# Antibody replacements against quinol monooxygenase YgiN

The target was quinol monooxygenase YgiN from Streptomycetaceae.

Target sequence: MPLTVVARFEAGPGQEDRLRTELEAMIEPSVDEPGCLAYELYVDPNRPGRMAVVEEWTCRPAFERHAAGAYRRRVADLLAGPVTVQYLTES

Starting antibody Fv, numbered sequentially along each chain: VH: QVQLQQWGAGLLKPSETLSLTCAVYGGSLGNHWWSWIRQPPGKGLEWIGEIHVNGTAFYNPSLKSRVTMSVDTSKNQFSLKVSSVTAADTAVYFCARRLLPYFHFDVWGKGTTVTVSS VL: QSVLTQPPSASGTPGQRVSISCSGSSSNIELNFVWWYQQLPGTAPKLLIFDDDERPSGVPDRFSGSKSGTSASLAISGLRSEDEADYYCAASDFSLNAVVFGTGTKVTVL

Structure prediction before any mutation:
């Protein structure tokens, strides 16, 4: 069952450009991961430290593997707080 | 630091509905997934399913038709129901947390023994 | 495949090395992280290994995990009497959208 999520990131003070660069760099490798159907980065133009990635995965296990690598290991030190994950329902 | 306490009826007759509750202490339900795992006497672990605070649930395909889970955010609790029980549902039932972003089970309840008589 | 296959038992004397295999498939062990759980008699399982080969804080370094293809292995070096327990591998499965556990291995210290 496909899973759609919105992952929300808030940059720590002074980390906005580094966070955006890391999230941009994650797009191409993430699209190539097993089970990735979509992976799109959005940046708030009025609040450039606030970013979201809209993700679509073939199943929850595909997202699990991605999240363990990307959120925990790659960007954690750049964030003001933990990544917020919103799971989208069909209705 | 996070601790799970679980309770529910321990003795059921065939066709009844199993109902268990797990309370979370030392933390909130948050953005984690909350699971139920069972273990029949002398046998291995079987994942039943899990639920998120937004109400989204995933169930073991072999049990999906009989299982429902729910969350009560006001009480910081989550619950399991298994309908139409038989002797095959006799097991110790554990609640557990799937820790984001690692997704392993890091905190377990102590287990509730459920016996379905014939 | 709806379950991961483990040998039903393994044994050794104190100080020996014991290895436990865990056989799965491309939809679980190969594509996803493997976890190992220890279950002492009468208790809930305890996380022993995560991310194929990582130890949580407090787990002795004599426990190690490895993975190759569709198979994983837990090794216990310097076997001790307190290691007598049941051991389960686990992984998420892409085909089932579920968590699958291994069949379990009872380790006996002789």
């Amino acid at each position: 069952m496909p899973l759609t999520v919105v992952a929300r990131f808030e940059a720590g003070p002074g980390q906005e450009d580094r966070l955006r660069t890391e999230l941009e760099a994650m797009i191409e490798p993430s699209v190539d991961e097993p089970g990735c159907l979509a992976y799109e980065l959005y940046v708030d133009p009025n609040r450039p430290g606030r970013m979201a990635v809209v993700e679509e995965w073939t199943c929850r296990p595909a997202f699990e593997r991605h999240a363990a690598g990307a959120y925990r290991r790659r960007v954690a030190d750049l964030l003001a707080g933990p990544v917020t994950v919103q799971y989208l329902t069909e209705s | 630091q996070v601790q799970l306490q679980q309770w529910g009826a321990g003795l059921l007759k065939p066709s009844e509905t199993l109902s268990l509750t797990c309370a979370v202490y030392g933390g909130s339900l948050g953005n984690h997934w909350w699971s139920w795992i069972r273990q029949p006497p002398g046998k291995g672990l079987e994942w039943i399913g899990e639920i998120h605070v937004n109400g989204t649930a995933f169930y073991n395909p072999s049990l999906k038709s009989r299982v429902t889970m729910s969350v009560d955010t006001s009480k910081n609790q989550f619950s399991l129901k298994v309908s139409s029980v038989t002797a095959a549902d006799t097991a110790v039932y554990f609640c557990a947390r799937r820790l984001l972003p690692y997704f392993h089970f890091d905190v377990w309840g102590k287990g509730t023994t459920v016996t379905v008589s014939s | 495949q709806s379950v991961l296959t483990q040998p039903p038992s393994a044994s050794g004397t104190p100080g020996q090395r014991v290895s436990i295999s865990c056989s799965g498939s491309s939809s679980n062990i190969e594509l996803n992280f493997v976890w190992w759980y220890q279950q002492l008699p009468g208790t809930a399982p305890k996380l022993l290994i995560f991310d194929d080969d990582e130890r949580p804080s407090g787990v002795p370094d004599r426990f190690s995990g490895s993975k190759s293809g569709t198979s994983a292995s837990l090794a216990i070096s310097g076997l001790r009497s307190e290691d007598e327990a049941d051991y389960y591998c686990a992984a998420s499965d892409f085909s089932l959208n579920a968590v699958v556990f291994g069949t379990g291995t009872k380790v006996t210290v002789l």

All structures and binding outcomes here were predicted by computer, not measured.

## Trial 1: heavy-chain N31->S + E50->Y

Heavy-chain N31->S + E50->Y was predicted to bind far worse than the starting design, which remained the template. N31 had hydrogen-bonded to the backbone of target V85, and E50 had formed a salt bridge with target R60. The variant could not be placed reliably, so losing these interactions was only a plausible cause.

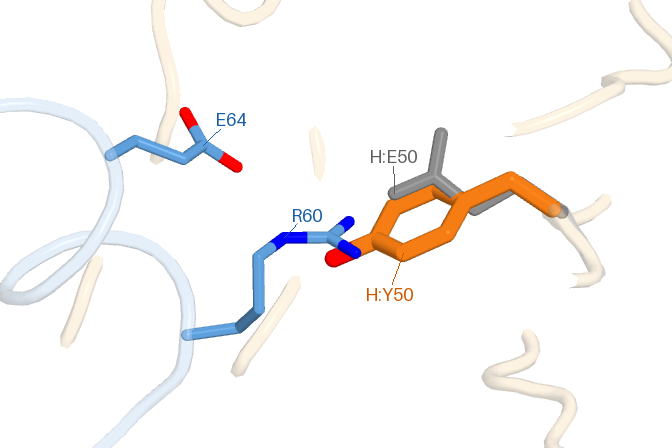
Heavy-chain E50->Y overlaid on the earlier pose, with the old side chain gray, the new one orange, and target R60 and E64 blue. These views use one predicted model apiece and draw its polar contacts as dashes; the text goes by what most predictions agree on, which may be fewer bonds.

## Trial 2: heavy-chain F58->Y + P101->A

Predicted binding was about the same with heavy-chain F58->Y + P101->A, and the template was kept. Either aromatic ring at position 58 rested against target R60. A101 made a backbone hydrogen bond to target R72, which proline had only grazed, but light-chain D51 lost its salt bridge to target R73 and heavy-chain W33 its hydrogen bond to target Y87. Gains and losses may have cancelled.

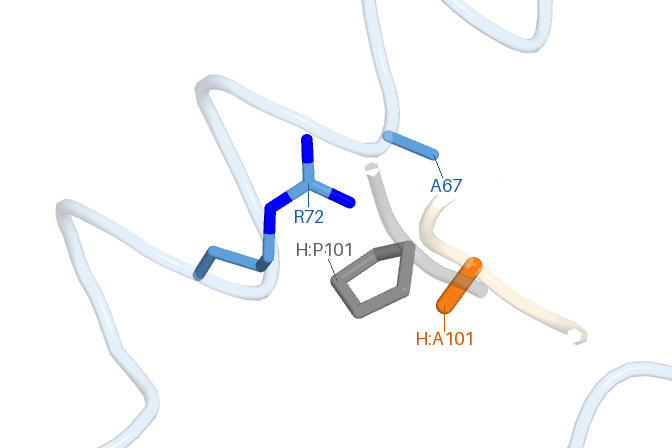
Heavy-chain P101->A beside target A67 and R72.

## Trial 3: heavy-chain F58->N

Heavy-chain F58->N was predicted to bind worse and was dropped. No dependable structure emerged. Since phenylalanine and tyrosine had both lain against target R60, a small amide probably offered that long side chain too little surface.

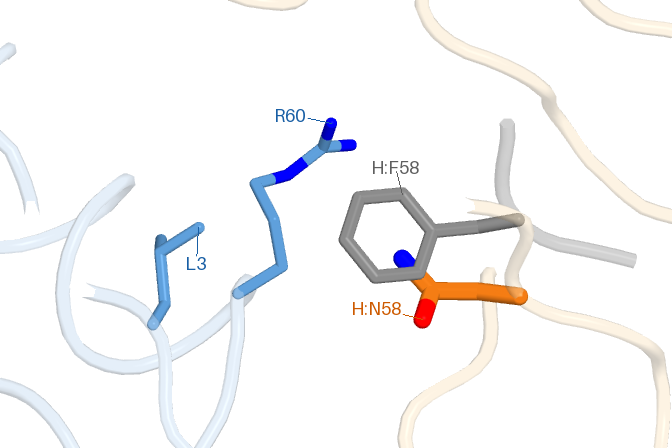
Heavy-chain F58->N with target L3 and R60.

## Trial 4: heavy-chain R98->H

Heavy-chain R98->H was predicted to bind better and became the template. Arginine had formed a salt bridge with target E64 while sitting near the positive target R60. Histidine gave up the bridge and only brushed R60, while heavy-chain N31 and L100 gained contact with target Y87. Relief of charge repulsion may have outweighed the lost bridge.

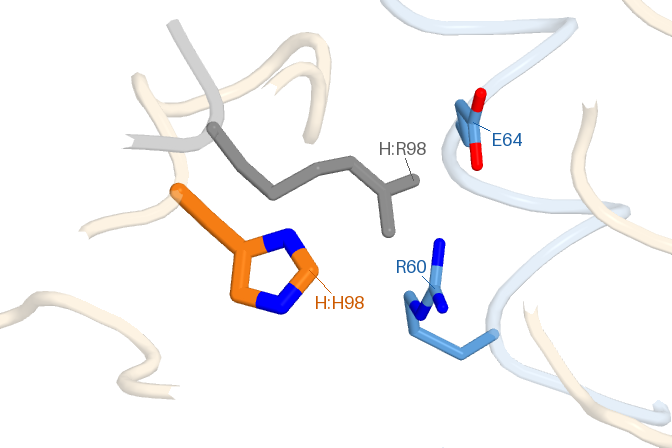
Heavy-chain R98->H near target R60 and E64.

## Trial 5: light-chain L31->I + S92->T

With light-chain L31->I + S92->T, predicted binding was far worse, and the template stood. The L31 backbone had hydrogen-bonded to target R65, while S92 had touched target P61 and hydrogen-bonded to target R60 and E64. Both new side chains branch near the backbone and might have crowded this helix, but the modelled arrangement was too uncertain to tell.

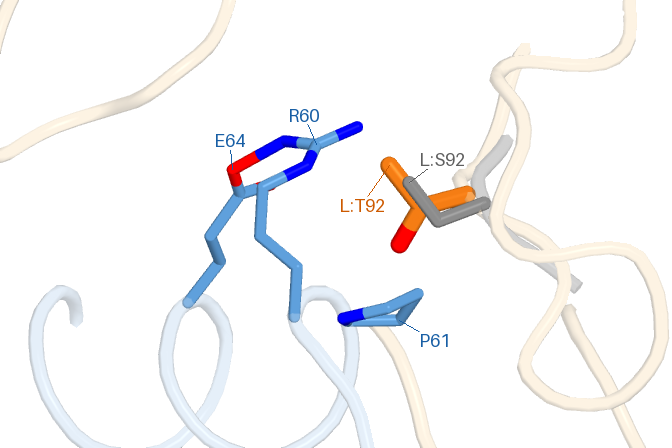
Light-chain S92->T with target R60, P61 and E64.

## Trial 6: heavy-chain N54->D

Heavy-chain N54->D gave worse predicted binding and was set aside. Asparagine had hydrogen-bonded to the backbone of target Y87, whereas aspartate scarcely reached that residue in this template. Heavy-chain Y102 also lost contact with target A67 and A68, so the cost may have extended beyond the replaced position.

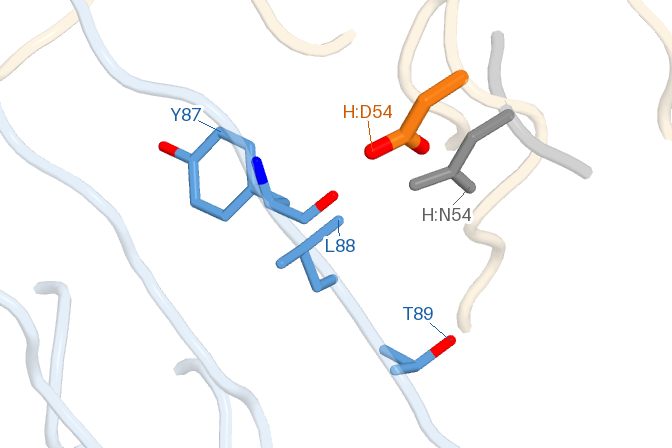
Heavy-chain N54->D alongside target Y87, L88 and T89.

## Trial 7: heavy-chain H98->R + light-chain F94->D

Heavy-chain H98->R + light-chain F94->D was predicted to bind better, and both were carried forward. R98 recovered its salt bridge to target E64, along with its proximity to target R60. F94 had covered target P34, C59, P61 and A62; D94 still touched C59 and formed a salt bridge with target R65. The new template differed from the start only at light-chain 94, which isolated aspartate as beneficial, probably through that charge pairing.

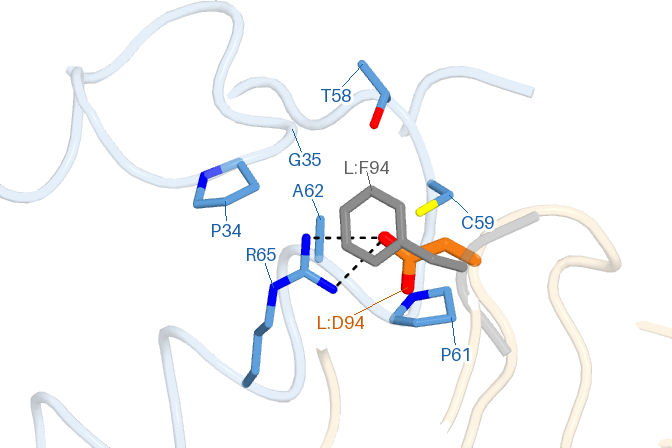
Light-chain F94->D among target P34, C59, P61, A62 and R65.

## Trial 8: light-chain N32->S + S92->T

Light-chain N32->S + S92->T was predicted to bind worse, leaving the template unchanged. The shorter S32 lost the hydrogen bond to target R65. T92 stayed against target P61 but lacked serine's hydrogen bond to target E64. Either loss could have mattered.

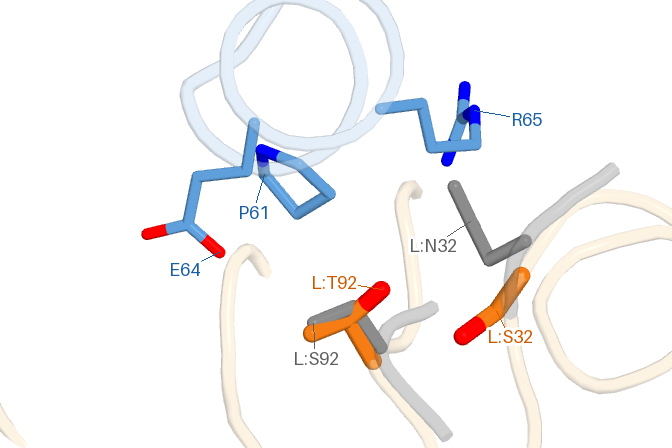
Light-chain N32->S + S92->T with target P61, E64 and R65.

## Trial 9: heavy-chain R98->G

The prediction for heavy-chain R98->G was far worse binding, so arginine stayed. Glycine could not bridge to target E64, and the variant had no trustworthy placement. Histidine had done well without that bridge, which suggested that the trouble was lost bulk or a more flexible loop.

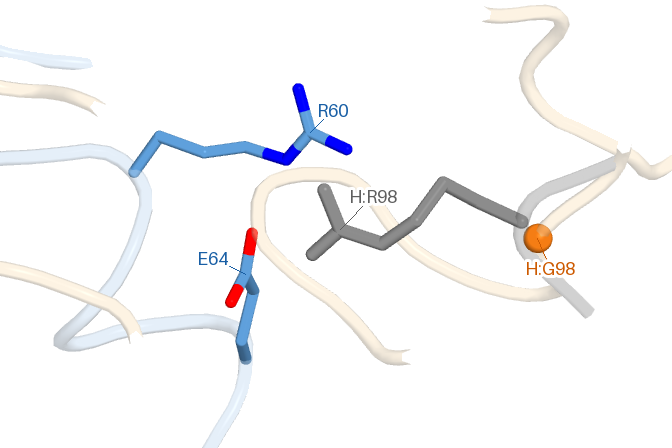
Heavy-chain R98->G overlaid on the earlier pose, with target R60 and E64.

## Trial 10: heavy-chain N54->D + P101->L

Heavy-chain N54->D + P101->L was predicted to bind better, and both entered the template. Proline had rested on target Y71; leucine reached target A67, Y71, R72 and V83 and added a backbone hydrogen bond to R72. D54 this time preserved the hydrogen bond to the target Y87 backbone. Leucine's broader nonpolar contact seemed the likelier contributor, given trial 6, but it was never tested alone.

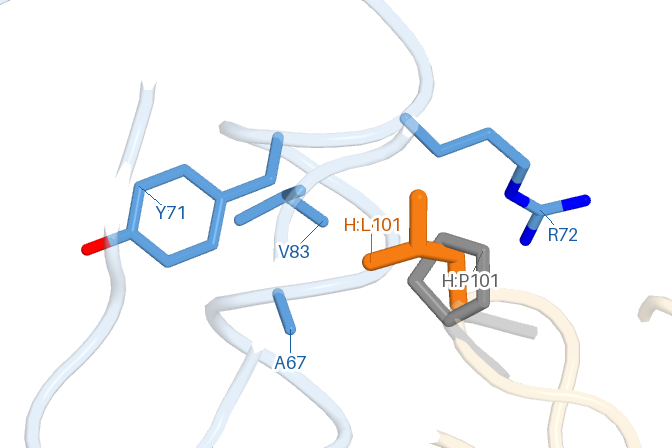
Heavy-chain P101->L among target A67, Y71, R72 and V83.

## Trial 11: heavy-chain F103->I + light-chain D51->S

Predicted binding worsened with heavy-chain F103->I + light-chain D51->S, and neither was kept. I103 retained phenylalanine's contact with target E64 but not with target A67. D51 had formed salt bridges with target R72 and R73, whereas serine only hydrogen-bonded to R72. A new bridge from light-chain E54 to target R73 apparently did not compensate.

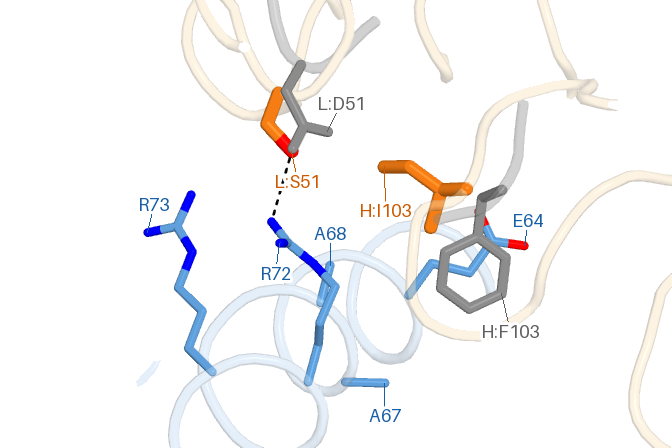
Heavy-chain F103->I + light-chain D51->S with target E64, A67, A68, R72 and R73.

## Trial 12: heavy-chain L101->I + light-chain N32->S

Heavy-chain L101->I + light-chain N32->S was predicted to bind far worse and was discarded. Isoleucine held on to target R72 but lost target A67, Y71 and V83, while S32 kept the hydrogen bond to target R65. This hinted that side-chain shape mattered at heavy-chain 101, although the two effects were not separated.

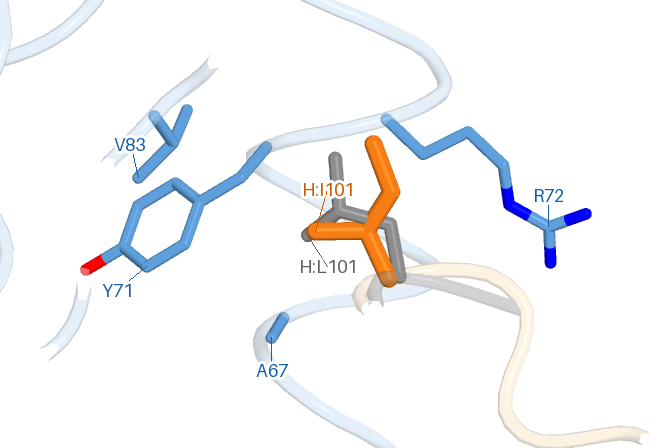
Heavy-chain L101->I with target A67, Y71, R72 and V83.

## Trial 13: light-chain D94->Y

Light-chain D94->Y made predicted binding far worse, and the template retained aspartate. Tyrosine lay against target C59, P61 and A62, but the salt bridge to target R65 disappeared, as did the hydrogen bond from light-chain N32 to that arginine. As with phenylalanine, aromatic contact seemed a poor substitute for negative charge.

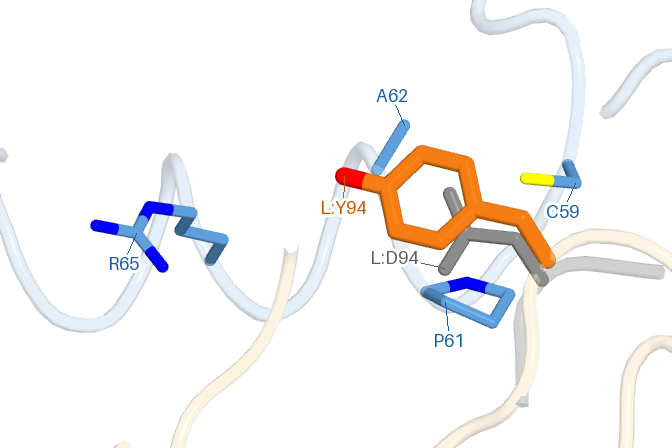
Light-chain D94->Y beside target C59, P61, A62 and R65.

## Trial 14: light-chain S92->L + D94->W

The variant with light-chain S92->L + D94->W was predicted to bind far worse and was not adopted. Position 92 shifted its contact from target P61 to target E64. Tryptophan covered target C59, P61 and A62, and target R65 again lost its bonds to light-chain 94 and N32. That resembled the tyrosine result, leaving leucine's share unclear.

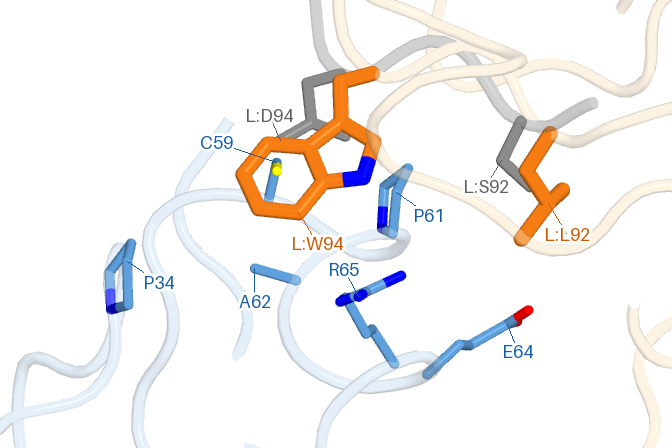
Light-chain S92->L + D94->W with target P34, C59, P61, A62, E64 and R65.

## Trial 15: heavy-chain L100->F

Heavy-chain L100->F was predicted to bind better and joined the template. Leucine had touched target V83 and V85, while phenylalanine touched only V85, so its own contacts did not explain the gain. Elsewhere, heavy-chain N31 settled against target V85 and heavy-chain W33 hydrogen-bonded to target E64, though light-chain D51 lost its bridge to target R73. The benefit may have been indirect.

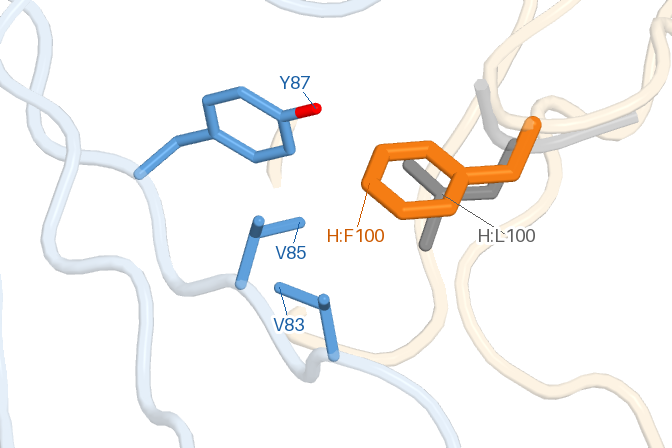
Heavy-chain L100->F near target V83, V85 and Y87.

## The final template

The design from trial 15 ranked highest and was predicted to bind far better than the start, with a confidently modelled interface. It carried heavy-chain N54->D + L100->F + P101->L and light-chain F94->D.

Final sequence: VH: QVQLQQWGAGLLKPSETLSLTCAVYGGSLGNHWWSWIRQPPGKGLEWIGEIHVDGTAFYNPSLKSRVTMSVDTSKNQFSLKVSSVTAADTAVYFCARRLFLYFHFDVWGKGTTVTVSS VL: QSVLTQPPSASGTPGQRVSISCSGSSSNIELNFVWWYQQLPGTAPKLLIFDDDERPSGVPDRFSGSKSGTSASLAISGLRSEDEADYYCAASDDSLNAVVFGTGTKVTVL

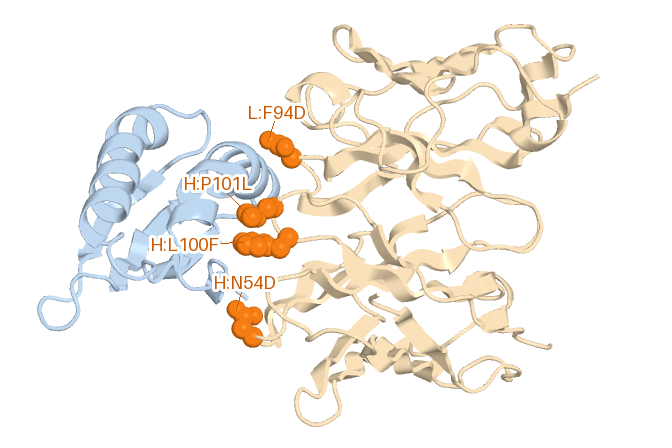
The final complex, with the target pale blue, the antibody pale orange, and side chains differing from the start as orange spheres.

## What the predictions favored

Along the target's charged helical surface, the predictions favored complementary charges, most clearly light-chain D94 opposite target R65, supported by a hydrogen bond from light-chain N32. Heavy-chain E50 paired with target R60, and light-chain D51 with target R72. Heavy-chain R98 paired with target E64, although histidine ranked higher in the only direct comparison.

The favored nonpolar side chains were all on the heavy chain: an aromatic ring at 58 against target R60, F100 on target V85, L101 across target A67, Y71 and R72, and F103 by target E64 and A67. Heavy-chain N31 and D54 hydrogen-bonded to the target backbone between V83 and Y87, with heavy-chain W33 and H52 against Y87, though D54 showed no benefit alone.

The predictions disfavored aromatics at light-chain 94, glycine at heavy-chain 98 and asparagine at heavy-chain 58. On the weaker evidence of paired replacements, they also disfavored enlarging light-chain S92, serine at light-chain 32 or 51 or heavy-chain 31, tyrosine at heavy-chain 50, and isoleucine at heavy-chain 101 or 103.